User: What is the target, and where on it does the binder sit?

Reply: It is a peptidylprolyl isomerase from Perkinsus, possibly just one domain. The site is mostly helical, with aromatic and aliphatic side chains among lysines and an arginine.

User: Here are the starting sequences.

Target: MESVDSIIETSKAYKADANEYFKTGNYKKALFKYHLALNQLRVLRDPKGQKSEAEAMASMVSPSGEGAPAPTRPEDLADIKELKRTIHLNMANCYCKEEKFKKGVEAATRSIELQPTVKAYYRRAVAWIGRGDYDAAMSDLKEAASLDPTDRSVKAEMDVVERKRKAEVARQRKQLAGMFGRP

Starting minibinder: MLTFQSLLERMARVFRGSSDNRDDPEAIREEARRLHREIARSGDSPEEKRLMAEAVRDFLELARDDDRD

A model of the two together, with the target as the first chain:
Amino acid sequence: MESVDSIIETSKAYKADANEYFKTGNYKKALFKYHLALNQLRVLRDPKGQKSEAEAMASMVSPSGEGAPAPTRPEDLADIKELKRTIHLNMANCYCKEEKFKKGVEAATRSIELQPTVKAYYRRAVAWIGRGDYDAAMSDLKEAASLDPTDRSVKAEMDVVERKRKAEVARQRKQLAGMFGRP
Amino acid sequence: MLTFQSLLERMARVFRGSSDNRDDPEAIREEARRLHREIARSGDSPEEKRLMAEAVRDFLELARDDDRD
């Protein structure tokens, strides 16, 4: 049976492998390794201090079978949360690079649910831009700006999104004018 | 015996081999298909089977490169 420490270390190793694939532009293999890292963490039972009614009622055996370890130390719980948060954030980046923007939104959302961060809102905004939803992108960039009002990259991206939104509205208005003014 | 941990190790082995050579999507699909059959035949709980099947589907979906937003 694997210890909590061993499971966390294995997940960190998969994440490190994924980061190397990301650096070389192999986003598909990076995503495979990020998924391995997340699935490794699914071996762990929910911590005792986190009481879940569904879990208590189910009398749960972990997905890995009987006797799977449960993290109880505060430092392990913090490591697991941070690991999940950053893996989801990195996956969102990979999905955006692969132009899988729906999955990019989903992964960034998972990261935000664990801990709202400037980077996670920024990443989800990039995914929304890829989907052409400039209102959702602007909403996320405003959230990022509220977390760090001095972030120049967030401000610059808000300007880009506003220009793209205005151009889309102008294009749609031109289409409608063409329907009335010409054959 | 198929456990969630051993399933992850088998998937990692398939990808570790792929990292030395070019991706082989058909080999990944074959391993996912074999794992799906083993999950179906196992004596594991329905919830454990569901979690294993979700993991296999995640990797199978990544092997499919057709779908873009």
């Amino acid at each position: 049976m694997e210890s909590v420490d061993s499971i966390i270390e294995t997940s960190k190793a998969y994440k490190a492998d994924a980061n190397e694939y990301f650096k070389t532009g192999n986003y598909k293999k990076a995503l495979f390794k990020y998924h391995l890292a997340l699935n490794q963490l699914r071996v762990l039972r929910d911590p005792k201090g986190q009481k879940s009614e569904a879990e208590a009622m189910a009398s749960m055996v972990s997905p890995s079978g009987e006797g799977a370890p449960a993290p109880t130390r505060p430092e392990d719980l913090a490591d697991i949360k941070e690991l999940k948060r950053t893996i989801h954030l990195n996956m969102a980046n990979c999905y955006c690079k692969e132009e899988k923007f729906k999955k990019g939104v989903e992964a960034a959302t998972r990261s935000i649910e664990l801990q709202p961060t400037v980077k996670a809102y920024y990443r989800r905004a990039v995914a929304w831009i890829g989907r052409g939803d400039y209102d959702a992108a602007m909403s996320d960039l405003k959230e990022a700006a509220s977390l760090d009002p001095t972030d120049r990259s967030v401000k610059a991206e808000m300007d880009v999104v506003e220009r793209k939104r205005k151009a889309e509205v102008a294009r749609q208005r031109k289409q409608l004018a063409g329907m009335f003014g010409r054959p | 015996m198929l456990t969630f941990q051993s399933l992850l190790e088998r998937m990692a082995r398939v990808f570790r081999g792929s990292s030395d050579n070019r991706d082989d999507p058909e080999a990944i699909r074959e391993e996912a298909r074999r794992l799906h059959r083993e999950i179906a035949r196992s004596g594991d709980s329905p919830e454990e089977k569901r979690l294993m099947a979700e993991a296999v589907r995640d990797f199978l979906e990544l092997a499919r490169d057709d779908d873009r937003d």

How should I read the trials?

Reply: Each makes substitutions in the reference, the best binder so far, and is compared with it. All structures and changes in binding are computed predictions, not measurements.

User: Predict the direction in which F4M with Q5K shifts affinity for the target.

Reply: Upward; predicted affinity rises greatly. The starting binder has no reliable placement, whereas this one settles against the target. In its first helix, M4 rests on target V43, and K5 lies against target E2 and forms a salt bridge. A flexible hydrophobic side chain and a complementary charge plausibly help anchor this end, though their shares can't be separated. This becomes the reference.

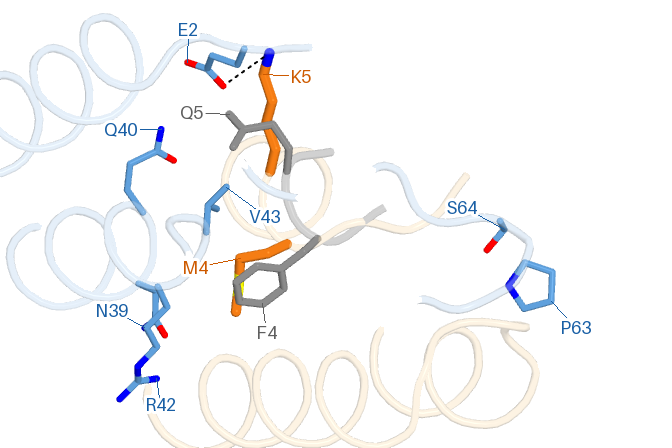
F4M and Q5K near target E2, Q40 and V43, with old side chains gray, new ones orange and target residues blue. These views use one predicted model apiece and draw its polar contacts as dashes; some don't hold up in repeat predictions, and the text doesn't count them.

User: Is F59W a neutral change as far as binding goes?

Reply: No, it's predicted to be detrimental. F59, in the binder's third helix, lies against target F32, H35 and L36. Tryptophan keeps only F32, and binder D58 loses its salt bridge to target R42. The larger ring probably fits this space poorly. F59 stays.

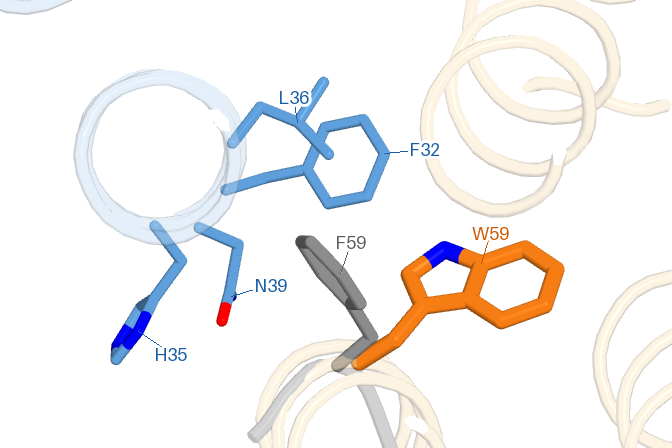
F59W with target F32, H35, L36 and N39.

User: Tag the P46N, F59Y variant with one of: better, worse, tie.

Reply: Worse, as modelled. Position 46, in the third helix, has no lasting contact with the target either way. Y59 keeps phenylalanine's partners and adds a hydrogen bond to target N39, but binder E54 loses its salt bridge to target R42. The hydroxyl may be awkward to accommodate, or removing proline may affect the helix. Neither substitution is kept.

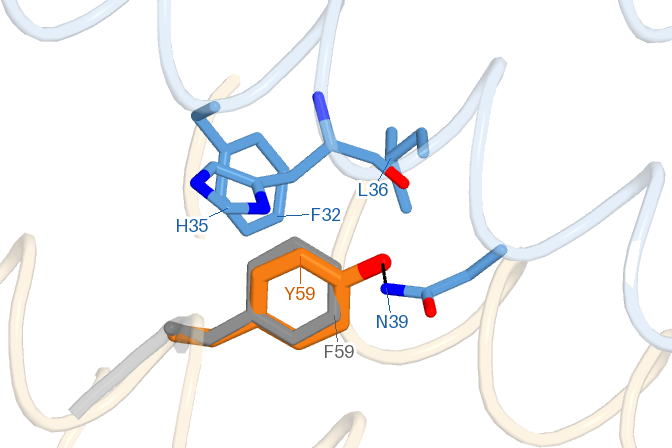
F59Y with target F32, H35, L36 and N39.

User: I'd welcome your opinion on whether A12G pushes affinity up or down.

Reply: Down, by prediction. A12, in the first helix, grazes target Y14 and L36, while glycine only brushes target F32. Binder R68 gains contact with target E99, to no net benefit. Glycine removes a methyl group from a hydrophobic surface and tends to loosen helices, and either could explain the drop. A12 stays.

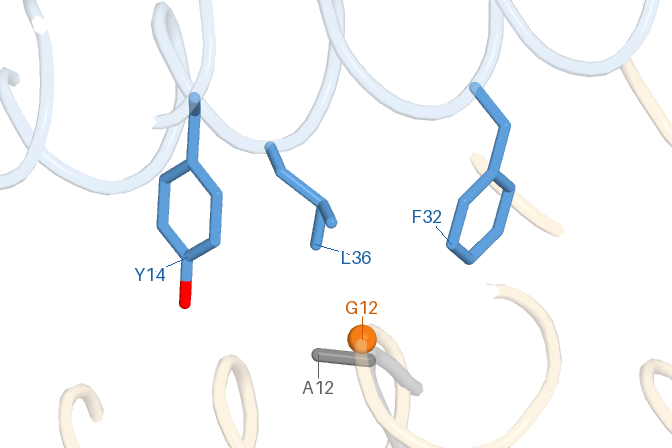
A12G with target Y14, F32 and L36.

User: Does D58S with L62A strengthen or weaken the complex?

Reply: It is expected to do neither. In the third helix, S58 still touches target H35 but trades the salt bridge with target R42 for a hydrogen bond to target N39. A62 keeps target F32 and H35 but no longer reaches L31. Binder A12, F59 and R64 gain contacts, so losses and gains may cancel. The reference is unchanged.

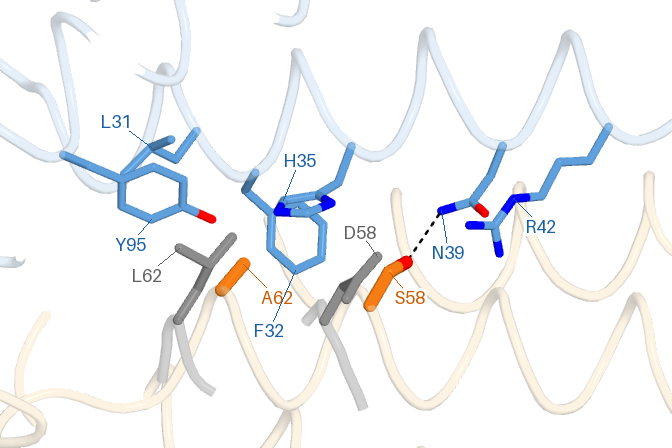
D58S and L62A with target L31, F32, H35, N39 and R42.

User: Which way does A55S shift affinity?

Reply: Downward; affinity likely drops. A55, in the third helix, sits against target N39. Serine keeps that contact and hydrogen-bonds to target N39 and R42, with further contacts appearing elsewhere, so the contacts don't explain the result. Perhaps those bonds fail to repay the cost of taking a hydroxyl out of water, or serine weakens the helix. A55 stays.

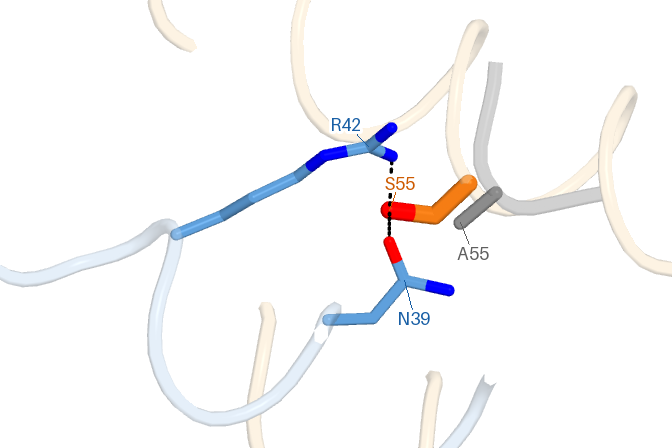
A55S with target N39 and R42.

User: Is R16I neutral for binding?

Reply: Yes, about neutral in the prediction. R16, in the first helix, puts a positive charge near target K33. Isoleucine removes it and lies against target K29, F32 and K33. Binder A12 gains target F32, but binder F15 loses target K29, which may offset the benefit. The reference keeps R16.

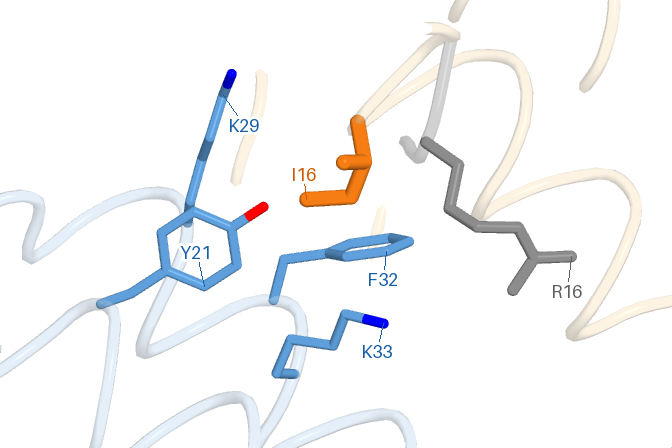
R16I with target Y21, K29, F32 and K33.

User: Better, worse or tie for R16I with F59L?

Reply: Predicted to be far better. I16 again replaces the repulsive charge, and now reaches target Y21 as well as K29, F32 and K33. L59 keeps phenylalanine's partners, target F32, H35 and L36, while binder M11 loses target F32. Since R16I alone ties, F59L makes the difference, at least alongside I16. The smaller, branched leucine may let the helices seat more snugly. Both substitutions enter the reference.

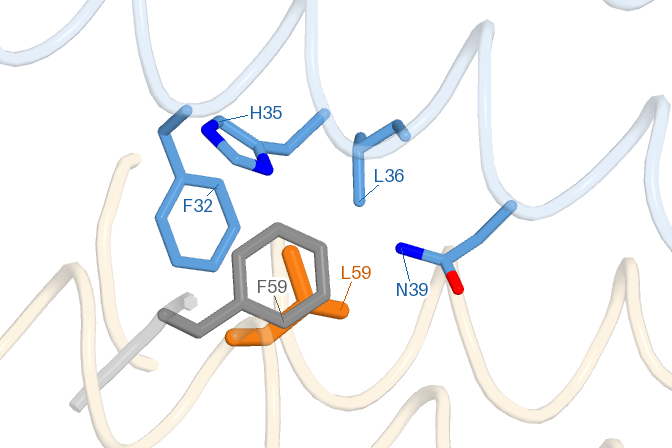
F59L with target F32, H35, L36 and N39.

User: Would you say S19M pushes affinity up or down?

Reply: Up, as computed. S19, in the first helix, has no persistent target contact. Methionine reaches target K28 and K29, and binder D20 gains a salt bridge to that K29. Lysines have long hydrocarbon stems that a hydrophobic side chain can cover. That seems to outweigh the contacts lost by binder F15, I16 and L51 with target K28, F32 and R42, respectively. M19 joins the reference.

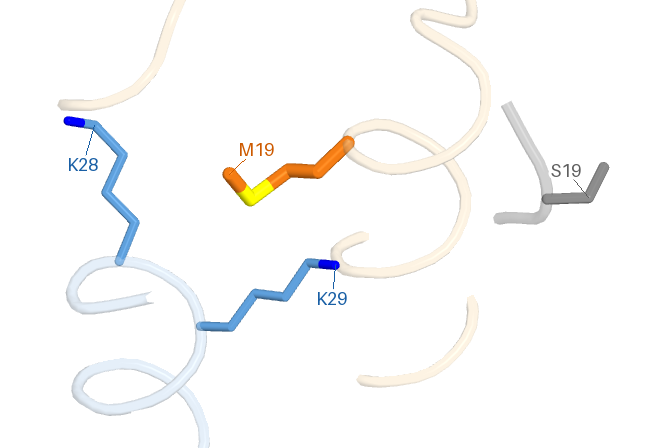
S19M with target K28 and K29, the old binder laid onto the new pose.

User: Does E9R with E54K strengthen or weaken the complex?

Reply: It weakens the modelled complex greatly. E9, in the first helix, rests on target Y14 and hydrogen-bonds to it; arginine hardly touches that ring. E54, in the third helix, only skims target R42, and lysine presses a like charge against it. Binder K5 also moves from target T10 to E2. The lost bond and the repulsion are both plausible causes, and neither substitution is kept.

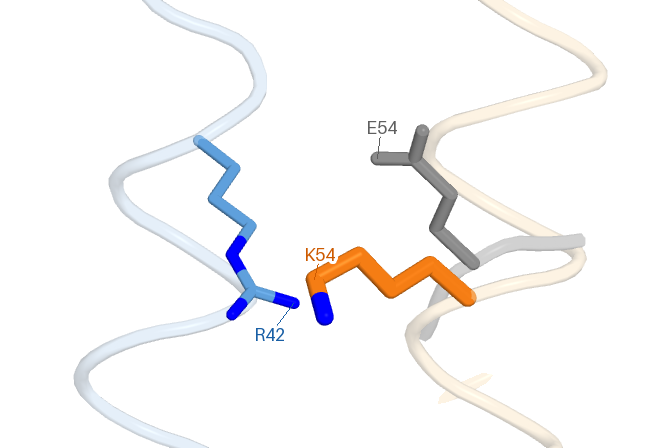
E54K with target R42.

User: Predict the shift in affinity for M4A with E54R.

Reply: Steeply downward, in the prediction. The variant has no reliable placement, so there are no new contacts to read. Alanine is probably too short to replace M4 against target V43, and R54 would put a positive charge by target R42. Either could be responsible. The reference stands.

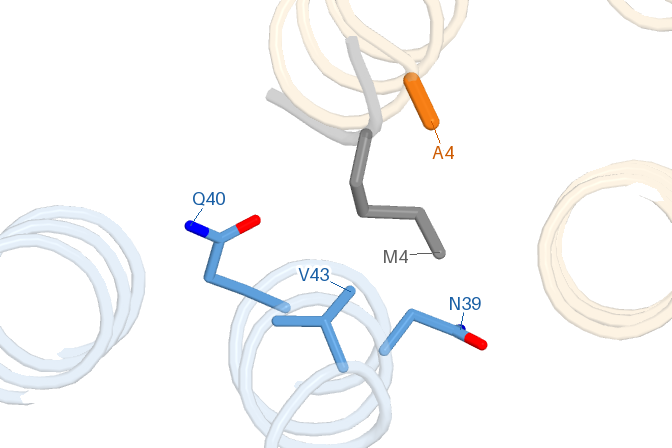
M4A with target N39, Q40 and V43, the variant laid onto the reference pose.

User: Is I16D with A55V a neutral change?

Reply: No, it's predicted to be highly detrimental. D16 forms a salt bridge with target K33 but gives up isoleucine's contacts with target Y21 and K29. V55 still touches target N39, yet the binder shifts. Despite gains elsewhere, binder K5 loses target T10 and binder E9 loses target Y14. Lost hydrophobic cover at 16 or extra bulk at 55 could drive that movement. Both are dropped.

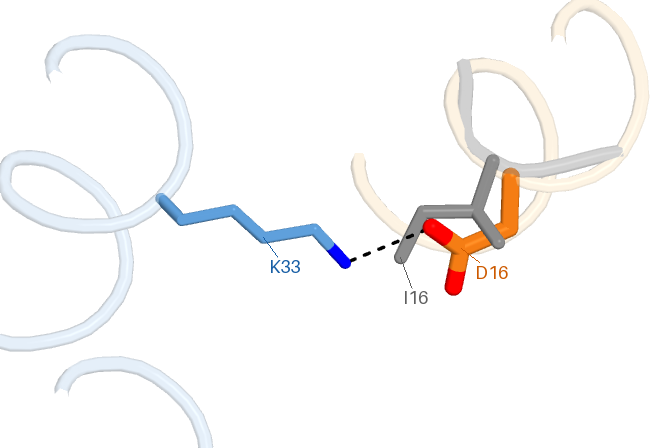
I16D with target K33, the old binder laid onto the new pose.

User: How would you tag K5L with L51F: better, worse or tie?

Reply: Far worse, by prediction, with no dependable pose. In the reference, K5 lies against target T10, and L51, in the third helix, grazes target R42 and V43. Leucine may suit the polar surroundings of position 5 poorly, or phenylalanine may crowd position 51; the pair doesn't tell us which. K5 and L51 stay.

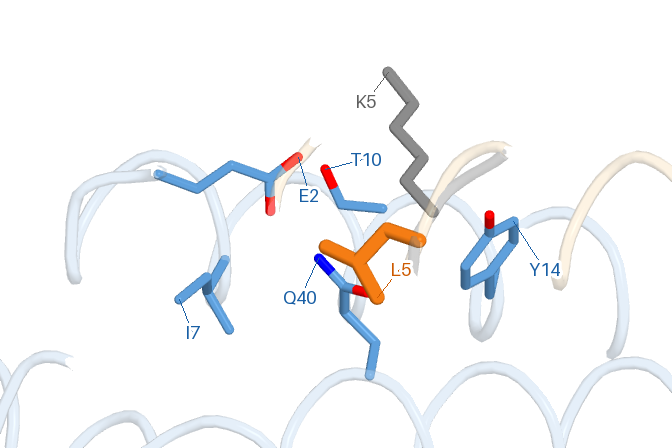
K5L with target E2, I7, T10, Y14 and Q40, the variant laid onto the reference pose.

User: What's your opinion of L59M with D66G, up or down?

Reply: Predicted affinity goes far down. M59 touches target F32, H35 and L36, as leucine does. G66 loses the contact that D66, late in the third helix, makes with target K28. Binder I16 loses target Y21, while binder L51 gains target R42. Methionine may fill the space less neatly, or glycine may fray the helix and remove a useful negative charge. Neither is carried forward.

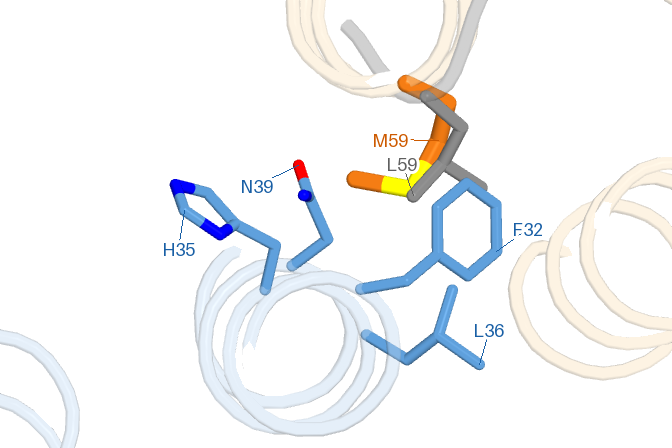
L59M with target F32, H35, L36 and N39.

User: Does F15L strengthen or weaken the complex?

Reply: It is predicted to weaken it greatly. Both residues contact target F32 from the first helix, and binder M19, E47 and L51 even gain contacts, so the contacts alone don't account for this. The aromatic ring may cover target F32 better, or support the binder's own core. F15 stays.

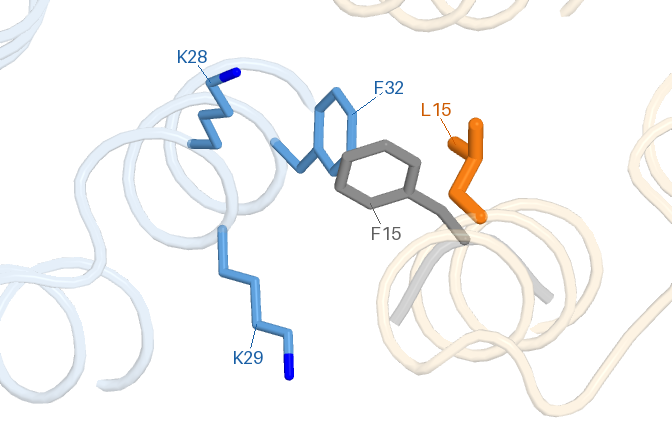
F15L with target K28, K29 and F32.

User: In which direction does L59P move affinity?

Reply: Downward; affinity likely drops a long way. L59's fit against target F32, H35 and L36 gives way to a binder with no settled position. Proline lacks the backbone hydrogen a helix needs, so it probably distorts the third helix as well as removing leucine's reach. L59 stays.

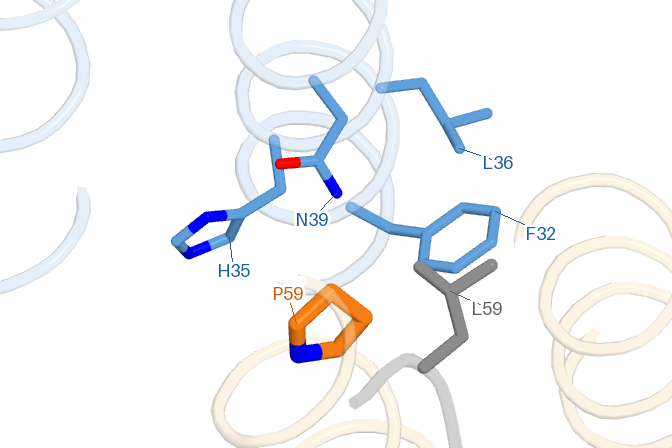
L59P with target F32, H35, L36 and N39.

User: Is E54D neutral as far as binding goes?

Reply: Yes, roughly neutral as modelled. Where glutamate skims target R42, aspartate forms a salt bridge, and binder D65 gains a backbone hydrogen bond with target K100. The charge is conserved, and an exposed salt bridge often adds little because water competes for it. The reference keeps E54.

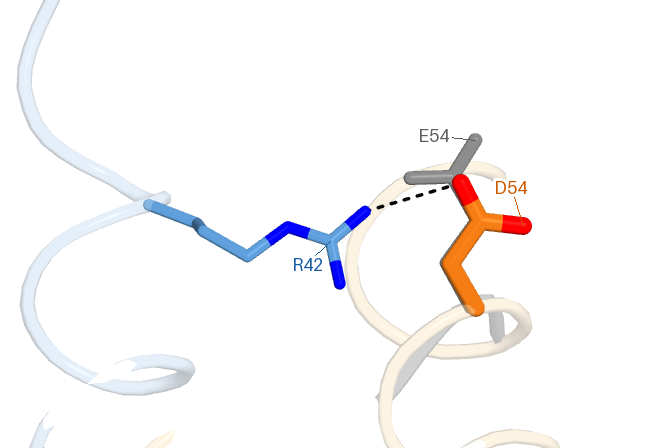
E54D with target R42.

User: Tag E9I with E48R as better, worse or tie.

Reply: Far worse, as computed. Isoleucine cannot make E9's hydrogen bond and only brushes target Y14. In the third helix, E48 grazes target M1, whereas arginine grazes target G67 and A68. Binder I16 loses target Y21, and binder E47 gains a salt bridge to target R45. Both variants that replace E9 fare badly, suggesting its bond matters, but each also reverses a charge elsewhere. Neither substitution is kept.

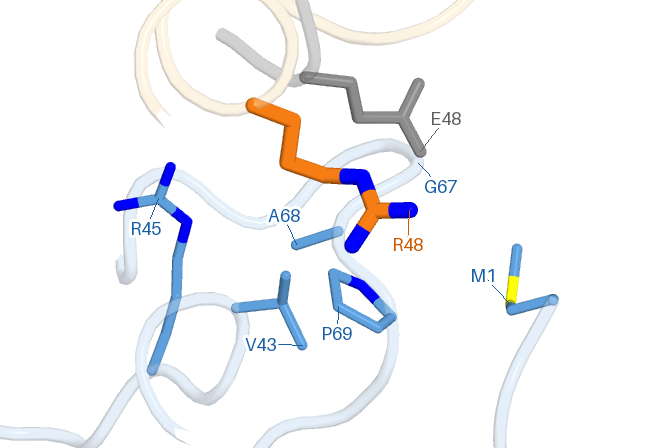
E48R with target M1, V43, R45, G67, A68 and P69.

User: Which design is best overall?

Reply: The one carrying F4M, Q5K, R16I, S19M and F59L. It has a confidently modelled interface and is predicted to bind far better than the start.

Final binder: MLTMKSLLERMARVFIGSMDNRDDPEAIREEARRLHREIARSGDSPEEKRLMAEAVRDLLELARDDDRD

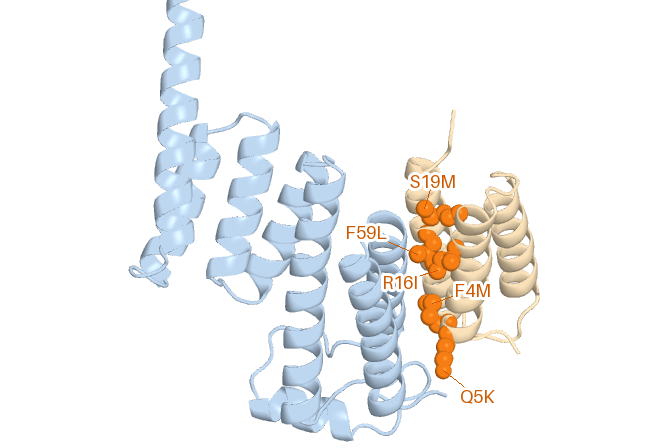
The final complex, with the target pale blue, the binder pale orange and side chains that differ from the start as orange spheres.

User: What does this target want from a binder?

Reply: The predictions favor two helices sharing a hydrophobic patch around target F32, H35 and L36. The binder covers it with a small alanine at 12, an aromatic ring at 15 and leucine at 59, which fares better than aromatic rings there. L62 adds to it, though alanine is tolerated together with D58S. Binder L8, never varied, lies against target Y14, L36, N39 and Q40, and A55 fits against target N39.

Toward the ends of the first helix, the favored design has hydrophobic reach: M4 on target V43, I16 on target Y21 and K29, and M19 on target K28 and K29. Its polar residues complement their surroundings, with K5 at target T10, E9 bonded to target Y14, and D20, D58 and D66 meeting target K29, R42 and K28, respectively. Either acidic residue serves at 54.

The predictions argue against glycine at 12, leucine at 15, serine at 55, and tryptophan or proline at 59. With less certainty, since these come from paired substitutions, they also discourage a positive charge at 54, shortening M4, and replacing K5, E9, I16 or D66. An added hydrogen bond or salt bridge does not by itself raise predicted affinity here, and side-chain fit seems to matter more.